Target, a fasciclin domain-containing protein from Nonomuraea: MADQQVVAAMAGIPELSTFVSAINQASYAATFDTSRDITVFAPVNDAFDKLPEGRLDKWLGDREALISLLGYHVVQGRKTPADLADAKLTTRQTGTITAKTTDDTITLNGEAEVTCPDIRTANATVYLIDTVLDPPS

Starting binder, a nanobody (VHH): QVQLVESGGGLVQPGGSLRLSCAASGSGFKIYWMGWYRQAPGEQRESVASMFAGGSTYYADSVKGRFTISRDNAKNTVALQMNSLKPEDTAVYYCHAFVRIRGRNEEYWGQGTQVTVSS

This is the structural model for those sequences.
Amino acid sequence: MADQQVVAAMAGIPELSTFVSAINQASYAATFDTSRDITVFAPVNDAFDKLPEGRLDKWLGDREALISLLGYHVVQGRKTPADLADAKLTTRQTGTITAKTTDDTITLNGEAEVTCPDIRTANATVYLIDTVLDPPS
Amino acid sequence: QVQLVESGGGLVQPGGSLRLSCAASGSGFKIYWMGWYRQAPGEQRESVASMFAGGSTYYADSVKGRFTISRDNAKNTVALQMNSLKPEDTAVYYCHAFVRIRGRNEEYWGQGTQVTVSS
């Protein structure tokens, strides 16, 4: 995994199959793989499965909306767990993610919990999250 | 469950045309996107063209202006019109759909259809 580009590495994680499919369908894979030293907050399949149908329609039914959603899950720079203790992170979508750690649990935007931190790939660090992050309007 | 049935592949000379069709059948699902991937021997599978439920489309740079994806009247059928075909378009073309069914998100693939562009 550490010697793979980030999309290939995530494709090897069965719980990320929806997120990987979205990246490929939006033609966003090259953007992920050619970027240097990024952090990716990757929602697991259960995070997508629990979304109400109206939200899925908004994000997954329109290519431009999907690109915006994917960009909100990407931050420039490799963020360590320590970097996420109390931080405001600007995403590639331009909106901000607030990261805070309480009792060794990293939470994003007060609602998404990191379930597997600090997965290292050749060009990115990946954090699995249990909730799809909602880009600000 | 969802089944994807593809048709329309074959052998064609350079500069020729083919039309691929794919129909999704089953009940109790909603399609979020549907389209084609292709894979040549020794190559990675690549997305060729997609139709999103809202009507937006995607085309790979290598096929823009030559390929057109459209949705048939049945709404669960997409077609790929492939014009000005080149030898480098030779590949197995797979229909792909991303759907919501029974409270889950699932992807489905067709069996693949061979497109060969050769004199």

The site is a mostly helical surface of the target. Its hydrophobic residues Phe48, Leu56, Leu60 and Leu66 are accompanied by an acidic group (Asp49, Glu53, Asp57), a largely polar stretch from Thr18 to Ser27, and the segment from Gly61 to Arg63. The binder's CDR1 lies against target residues 53 to 60 and reaches Gln25 through Trp33. CDR2 covers Gln25, Ser27 and residues 61 to 63, while CDR3 meets Thr18, Ser21 and Asp49.

Residues are numbered sequentially along each chain, without an antibody numbering scheme. All structures and outcomes here are computed predictions, and none has been tested experimentally.

## Variant 1: K30Y and F52Y

With K30Y in CDR1 and F52Y in CDR2, the binder scores far below the starting design. Lys30 originally forms salt bridges with target Glu53 and Asp57, and Phe52 nestles among target Gln25, Gly61, Asp62, Arg63 and Leu66. The replacements remove a positive charge and add a hydroxyl to a closely surrounded ring. No reliable binding pose emerges, and this variant cannot separate their effects.

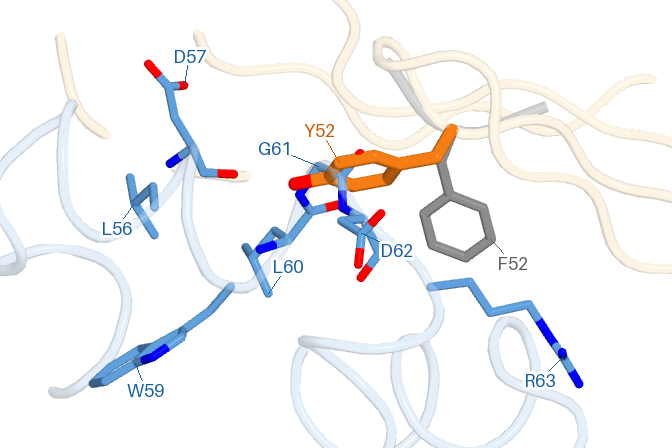
F52Y overlaid on the earlier pose near target Leu60, Gly61, Asp62 and Arg63, with the old side chain gray, the new one orange and target residues blue. Each close-up shows one of several predicted models, with close polar atoms joined by dashes; some don't hold up in repeat predictions, and the text doesn't count them.

## Variant 2: Y32N and E107G

Pairing Y32N in CDR1 with E107G in CDR3 is predicted to destabilize the complex severely. In the starting design, Tyr32 rests on target Leu56, Asp57 and Leu60, and Glu107 hydrogen-bonds to target Ser21. Asparagine offers the leucines little nonpolar surface, and glycine has no side chain to bond with. Either loss could explain why the binder cannot be placed with confidence.

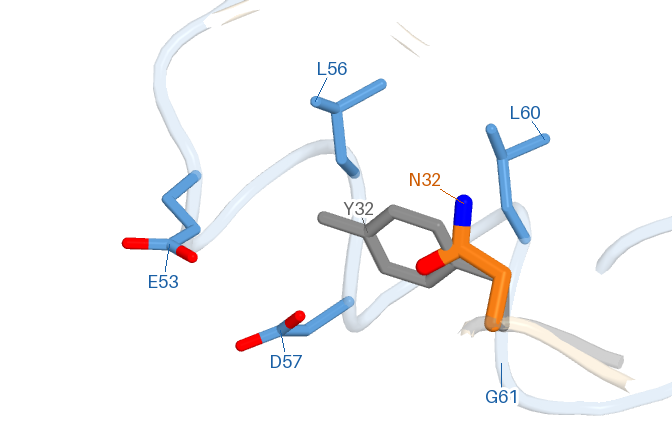
Y32N overlaid on the earlier pose, beside target Leu56, Asp57 and Leu60.

## Variant 3: Y32F and S56I

This variant carries Y32F in CDR1 and S56I in CDR2, and it underperforms badly in silico. Phenylalanine keeps the ring that lies on the target leucines but drops its hydroxyl. Isoleucine cannot reproduce the hydrogen bond from binder Ser56 to the backbone of target Arg63, and it adds branched bulk. The pose is uncertain, and either replacement may be responsible.

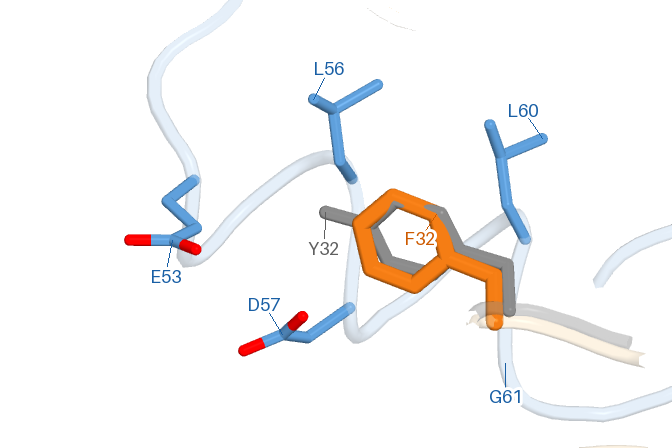
Y32F superimposed on the earlier pose, with target Glu53, Leu56, Asp57 and Leu60.

## Variant 4: A53R

The CDR2 replacement A53R is predicted to make the binder bind more tightly. Ala53 only grazes target Gly61, and Arg53 makes similarly light contact with Gly61 and Asp57. Meanwhile, binder Tyr37 loses its hydrogen bond to target Gln25. These contacts do not explain the gain, although a positive charge near the acidic group may help. This becomes the best design so far, and Arg53 is carried forward.

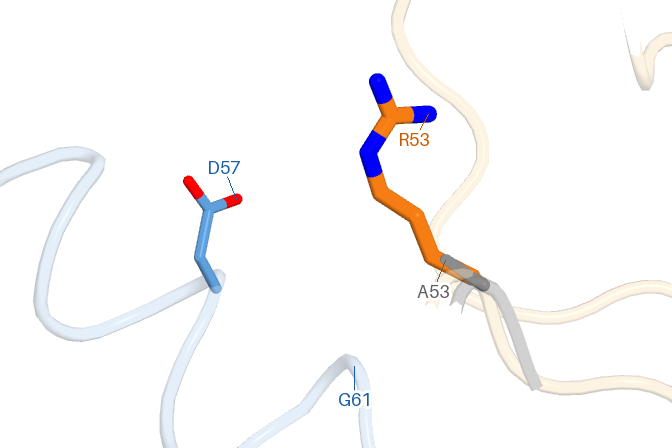
A53R beside target Asp57 and Gly61.

## Variant 5: K30Y

Adding K30Y alone to the Arg53 design gives what is expected to be a much weaker binder. The salt bridges from Lys30 to target Glu53 and Asp57 are no longer possible, and there is no dependable pose in which to read new contacts. In this background, tyrosine apparently cannot make up for the lost charge pairing.

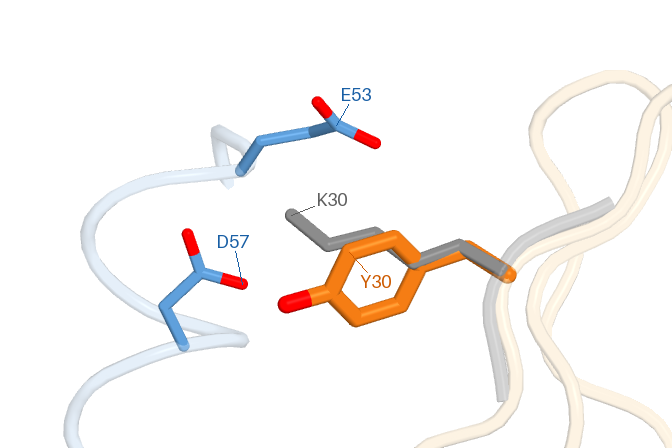
K30Y laid onto the earlier pose, next to target Glu53 and Asp57.

## Variant 6: F52Y

On its own, F52Y scores far below the best design so far. Phe52 sits against target Gln25, Leu66 and residues 61 to 63, whereas the tyrosine variant has no well-defined placement. An added hydroxyl needs both room and a hydrogen-bond partner, which the interface as arranged in this design may not supply.

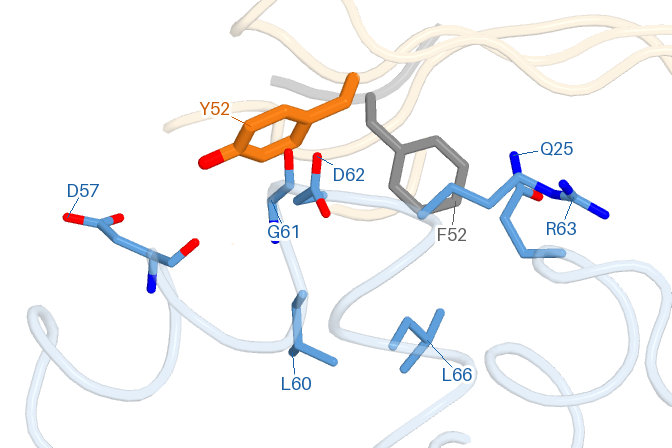
F52Y overlaid on the earlier pose among target Gln25, Gly61, Asp62, Arg63 and Leu66.

## Variant 7: F52Y and N105F

When F52Y is combined with N105F in CDR3, the variant is predicted to bind much more weakly than the best design so far. Binder Asn105 hydrogen-bonds to target Asp49 through both side chain and backbone, and phenylalanine cannot keep the side-chain bond. No trustworthy pose results. Since F52Y alone does similar damage, this says little about Phe105.

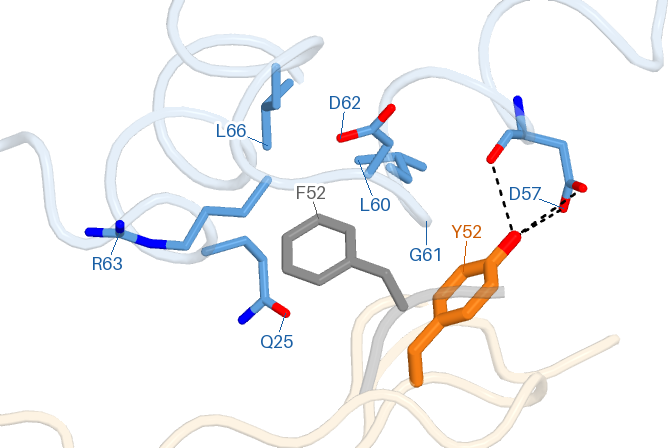
F52Y with target Gln25, Leu60, Gly61, Arg63 and Leu66.

## Variant 8: G54Y and R100Y

Together, G54Y in CDR2 and R100Y in CDR3 greatly underperform the best design so far in silico. Before the change, Gly54 makes a backbone-to-backbone hydrogen bond with target Gly61. Arg100 forms a salt bridge with target Asp49, bonds to its backbone and leans on Leu56. The variant is modelled in a different pose, with Tyr54 on target Thr115 and Tyr100 on target Pro81 and Pro117. Crowding at position 54 or the lost charge at 100 could disfavor the original site.

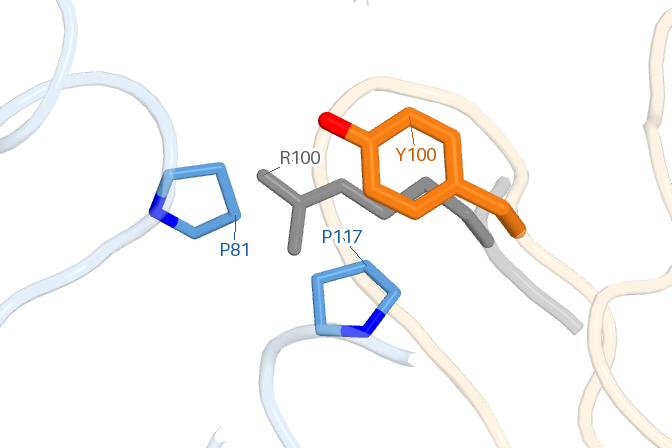
R100Y near target Pro81 and Pro117, with the old binder laid onto the new pose.

## Variant 9: Y32N and F52L

Replacing two aromatic residues, through Y32N and F52L, is predicted to destabilize the complex strongly. In the best design so far, Tyr32 covers target Leu56 and Leu60 and hydrogen-bonds to Asp57, while Phe52 fills the space between target Gln25 and residues 61 to 63. The smaller side chains probably cover these surfaces less well, but the pose is too uncertain to tell.

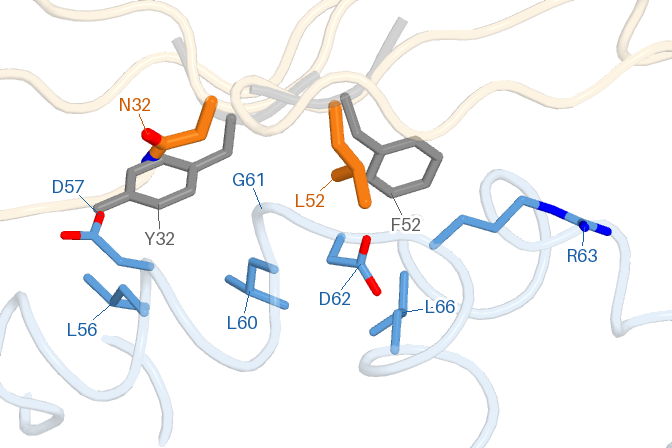
F52L and Y32N superimposed on the earlier pose, with target Leu56, Asp57, Leu60, Arg63 and Leu66.

## Variant 10: F52Y and N105L

With F52Y and N105L, the variant is expected to be a far weaker binder than the best design so far. Leucine resembles asparagine in size but lacks the amide that bonds to target Asp49. The binder again has no convincing placement, so Leu105 evidently does not offset the cost of Tyr52 in this background.

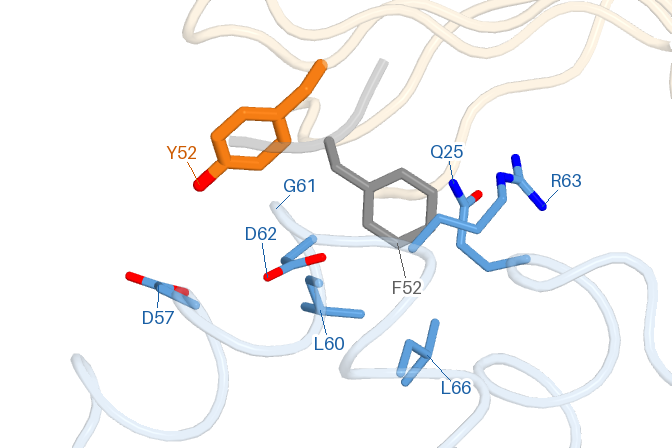
F52Y amid target Gln25, Gly61, Asp62, Arg63 and Leu66.

## Variant 11: K30Y and N105F

Combining K30Y with N105F outperforms the best design so far in silico. Position 105 gives up its hydrogen bonds to target Asp49, and the new ring settles against target Thr18, Phe48, Leu56 and Leu60. Tyr30 trades the lysine's salt bridges for packing against target Glu53 and Asp57 and a hydrogen bond to Asp57. Elsewhere in the binder, Tyr32 lets go of target Asp57, and Phe98 leaves target Leu60 and gains Ser21.

Because K30Y alone scores so poorly, Phe105 is what makes Tyr30 acceptable, plausibly by burying hydrophobic surface. Whether Tyr30 adds anything itself is unresolved. Both replacements are carried forward with Arg53.

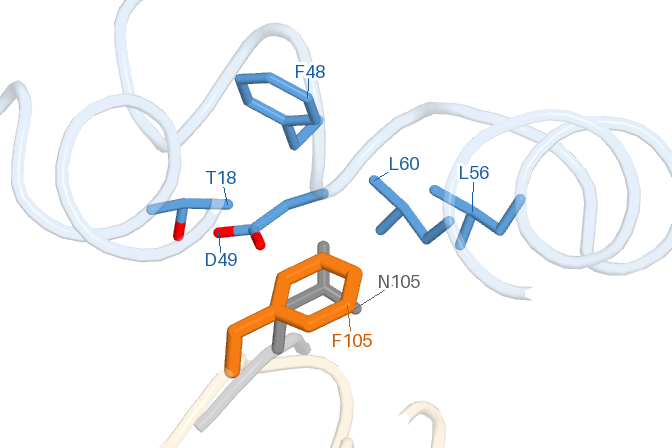
N105F with target Thr18, Phe48, Asp49, Leu56 and Leu60.

## Variant 12: F52Q

The single replacement F52Q leaves a variant predicted to bind far more weakly than variant 11. There, Phe52 still contacts target Gln25, Leu66 and residues 61 to 63, but with glutamine no reliable pose is found. A flexible polar side chain seems a poor substitute for a flat ring here.

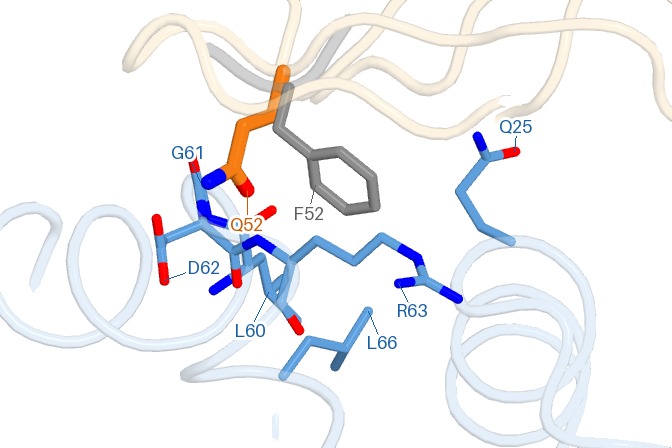
F52Q laid onto the earlier pose near target Gln25, Gly61, Arg63 and Leu66.

## Variant 13: F52Y and Y58W

Two CDR2 replacements, F52Y and Y58W, are together predicted to stabilize the complex relative to the best design so far. Tyr52 keeps the phenylalanine's contacts except target Leu66 and adds hydrogen bonds to target Gln25 and Arg63. Trp58 stays against Arg63 but loses the contact and hydrogen bond that Tyr58 makes with target Ser27.

Binder Tyr32 and Arg100 gain hydrogen bonds to the target backbone at Glu53 and Leu51, respectively. Arg100 also shifts its packing from target Leu56 to Glu53, and binder Trp33 leaves target Ser21.

The hydroxyl of Tyr52 now has partners, which may be why it is tolerated. That could stem from the change at 58 or from the inherited Tyr30 and Phe105. Both new replacements are kept.

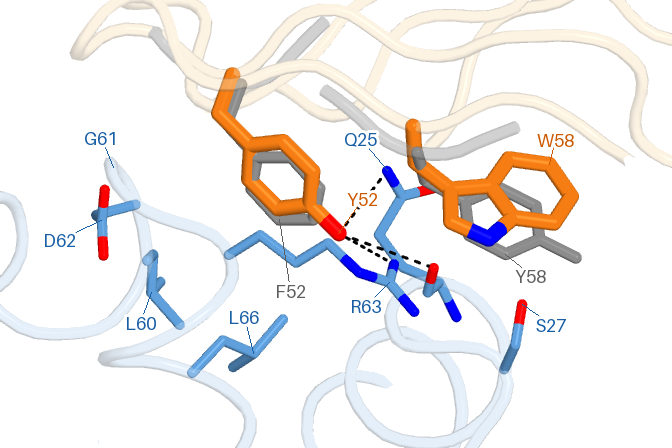
F52Y and Y58W with target Gln25, Ser27, Gly61, Asp62 and Arg63.

## Variant 14: Y52R and F98L

A variant with Y52R in CDR2 and F98L in CDR3 scores far below variant 13. Arginine removes the ring that packs and hydrogen-bonds with target Gln25 and Arg63, and it may bring like charge close to Arg63. Leucine shrinks the side chain lying on target Thr18 and Ser21. The pose is unreliable, and the loss cannot be assigned to one replacement.

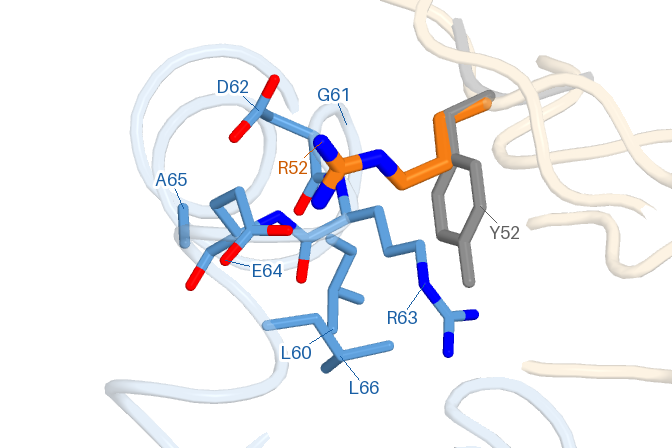
Y52R overlaid on the earlier pose, along the target segment from Leu60 to Leu66.

## Variant 15: W58Q

With W58Q in CDR2, the binder scores about level with the best design so far. Like the tryptophan, Gln58 lies against target Arg63, and it adds hydrogen bonds to Arg63 and the backbone of target Gln25. Binder Tyr32 also regains contact with target Asp57. The new bonds may simply balance the lost ring surface, and Tyr52 evidently does not require tryptophan at 58. The replacement is not carried forward.

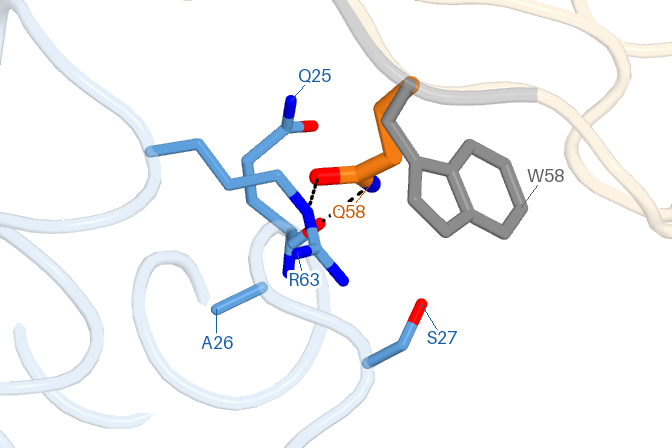
W58Q beside target Gln25, Ala26, Ser27 and Arg63.

## The resulting design and what the target favors

The overall best is variant 13, which carries K30Y, F52Y, A53R, Y58W and N105F. It has a confidently modelled interface and is predicted to bind much more tightly than the starting design.

Final sequence: QVQLVESGGGLVQPGGSLRLSCAASGSGFYIYWMGWYRQAPGEQRESVASMYRGGSTWYADSVKGRFTISRDNAKNTVALQMNSLKPEDTAVYYCHAFVRIRGRFEEYWGQGTQVTVSS

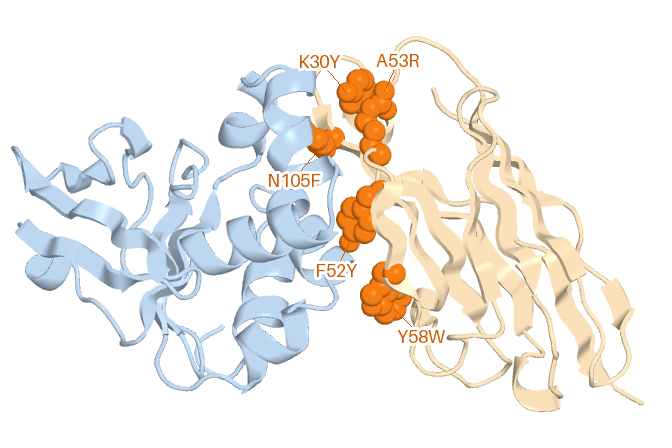
The whole final complex, with the target pale blue, the binder pale orange and the side chains that differ from the start as orange spheres.

The predictions favor a binder that covers the target's hydrophobic residues with aromatic rings: Phe105 on Phe48, Leu56 and Leu60, Tyr32 on the same leucines, and Trp33 on Ala22, Leu60 and Leu66. Binder position 52 also appears to need a ring, set between target Gln25 and Arg63. Position 58 is more permissive, accepting tryptophan or glutamine about equally.

Near the target's acidic residues, the predictions favor arginine at binder position 53, and the best design retains Arg100 against target Asp49 and Glu53. It also keeps hydrogen bonds from binder Trp33 and Ser50 to target Gln25, from Gly54 and Ser56 to the target backbone, and from Glu107 to target Ser21, where Phe98 also packs. None of these retained residues is tested alone, so their individual importance is inferred.

Replacements to avoid, by these predictions, are non-aromatic residues at 52 and, less certainly, smaller side chains at 32, 98 or 107, bulk at 54 or 56, and loss of the charge at 100. Tyrosine at 30 or 52 depends on its surroundings. Each scores very poorly as a lone addition to the Arg53 design: Tyr30 is favored only alongside Phe105, and Tyr52 only with both of those and a replacement at 58.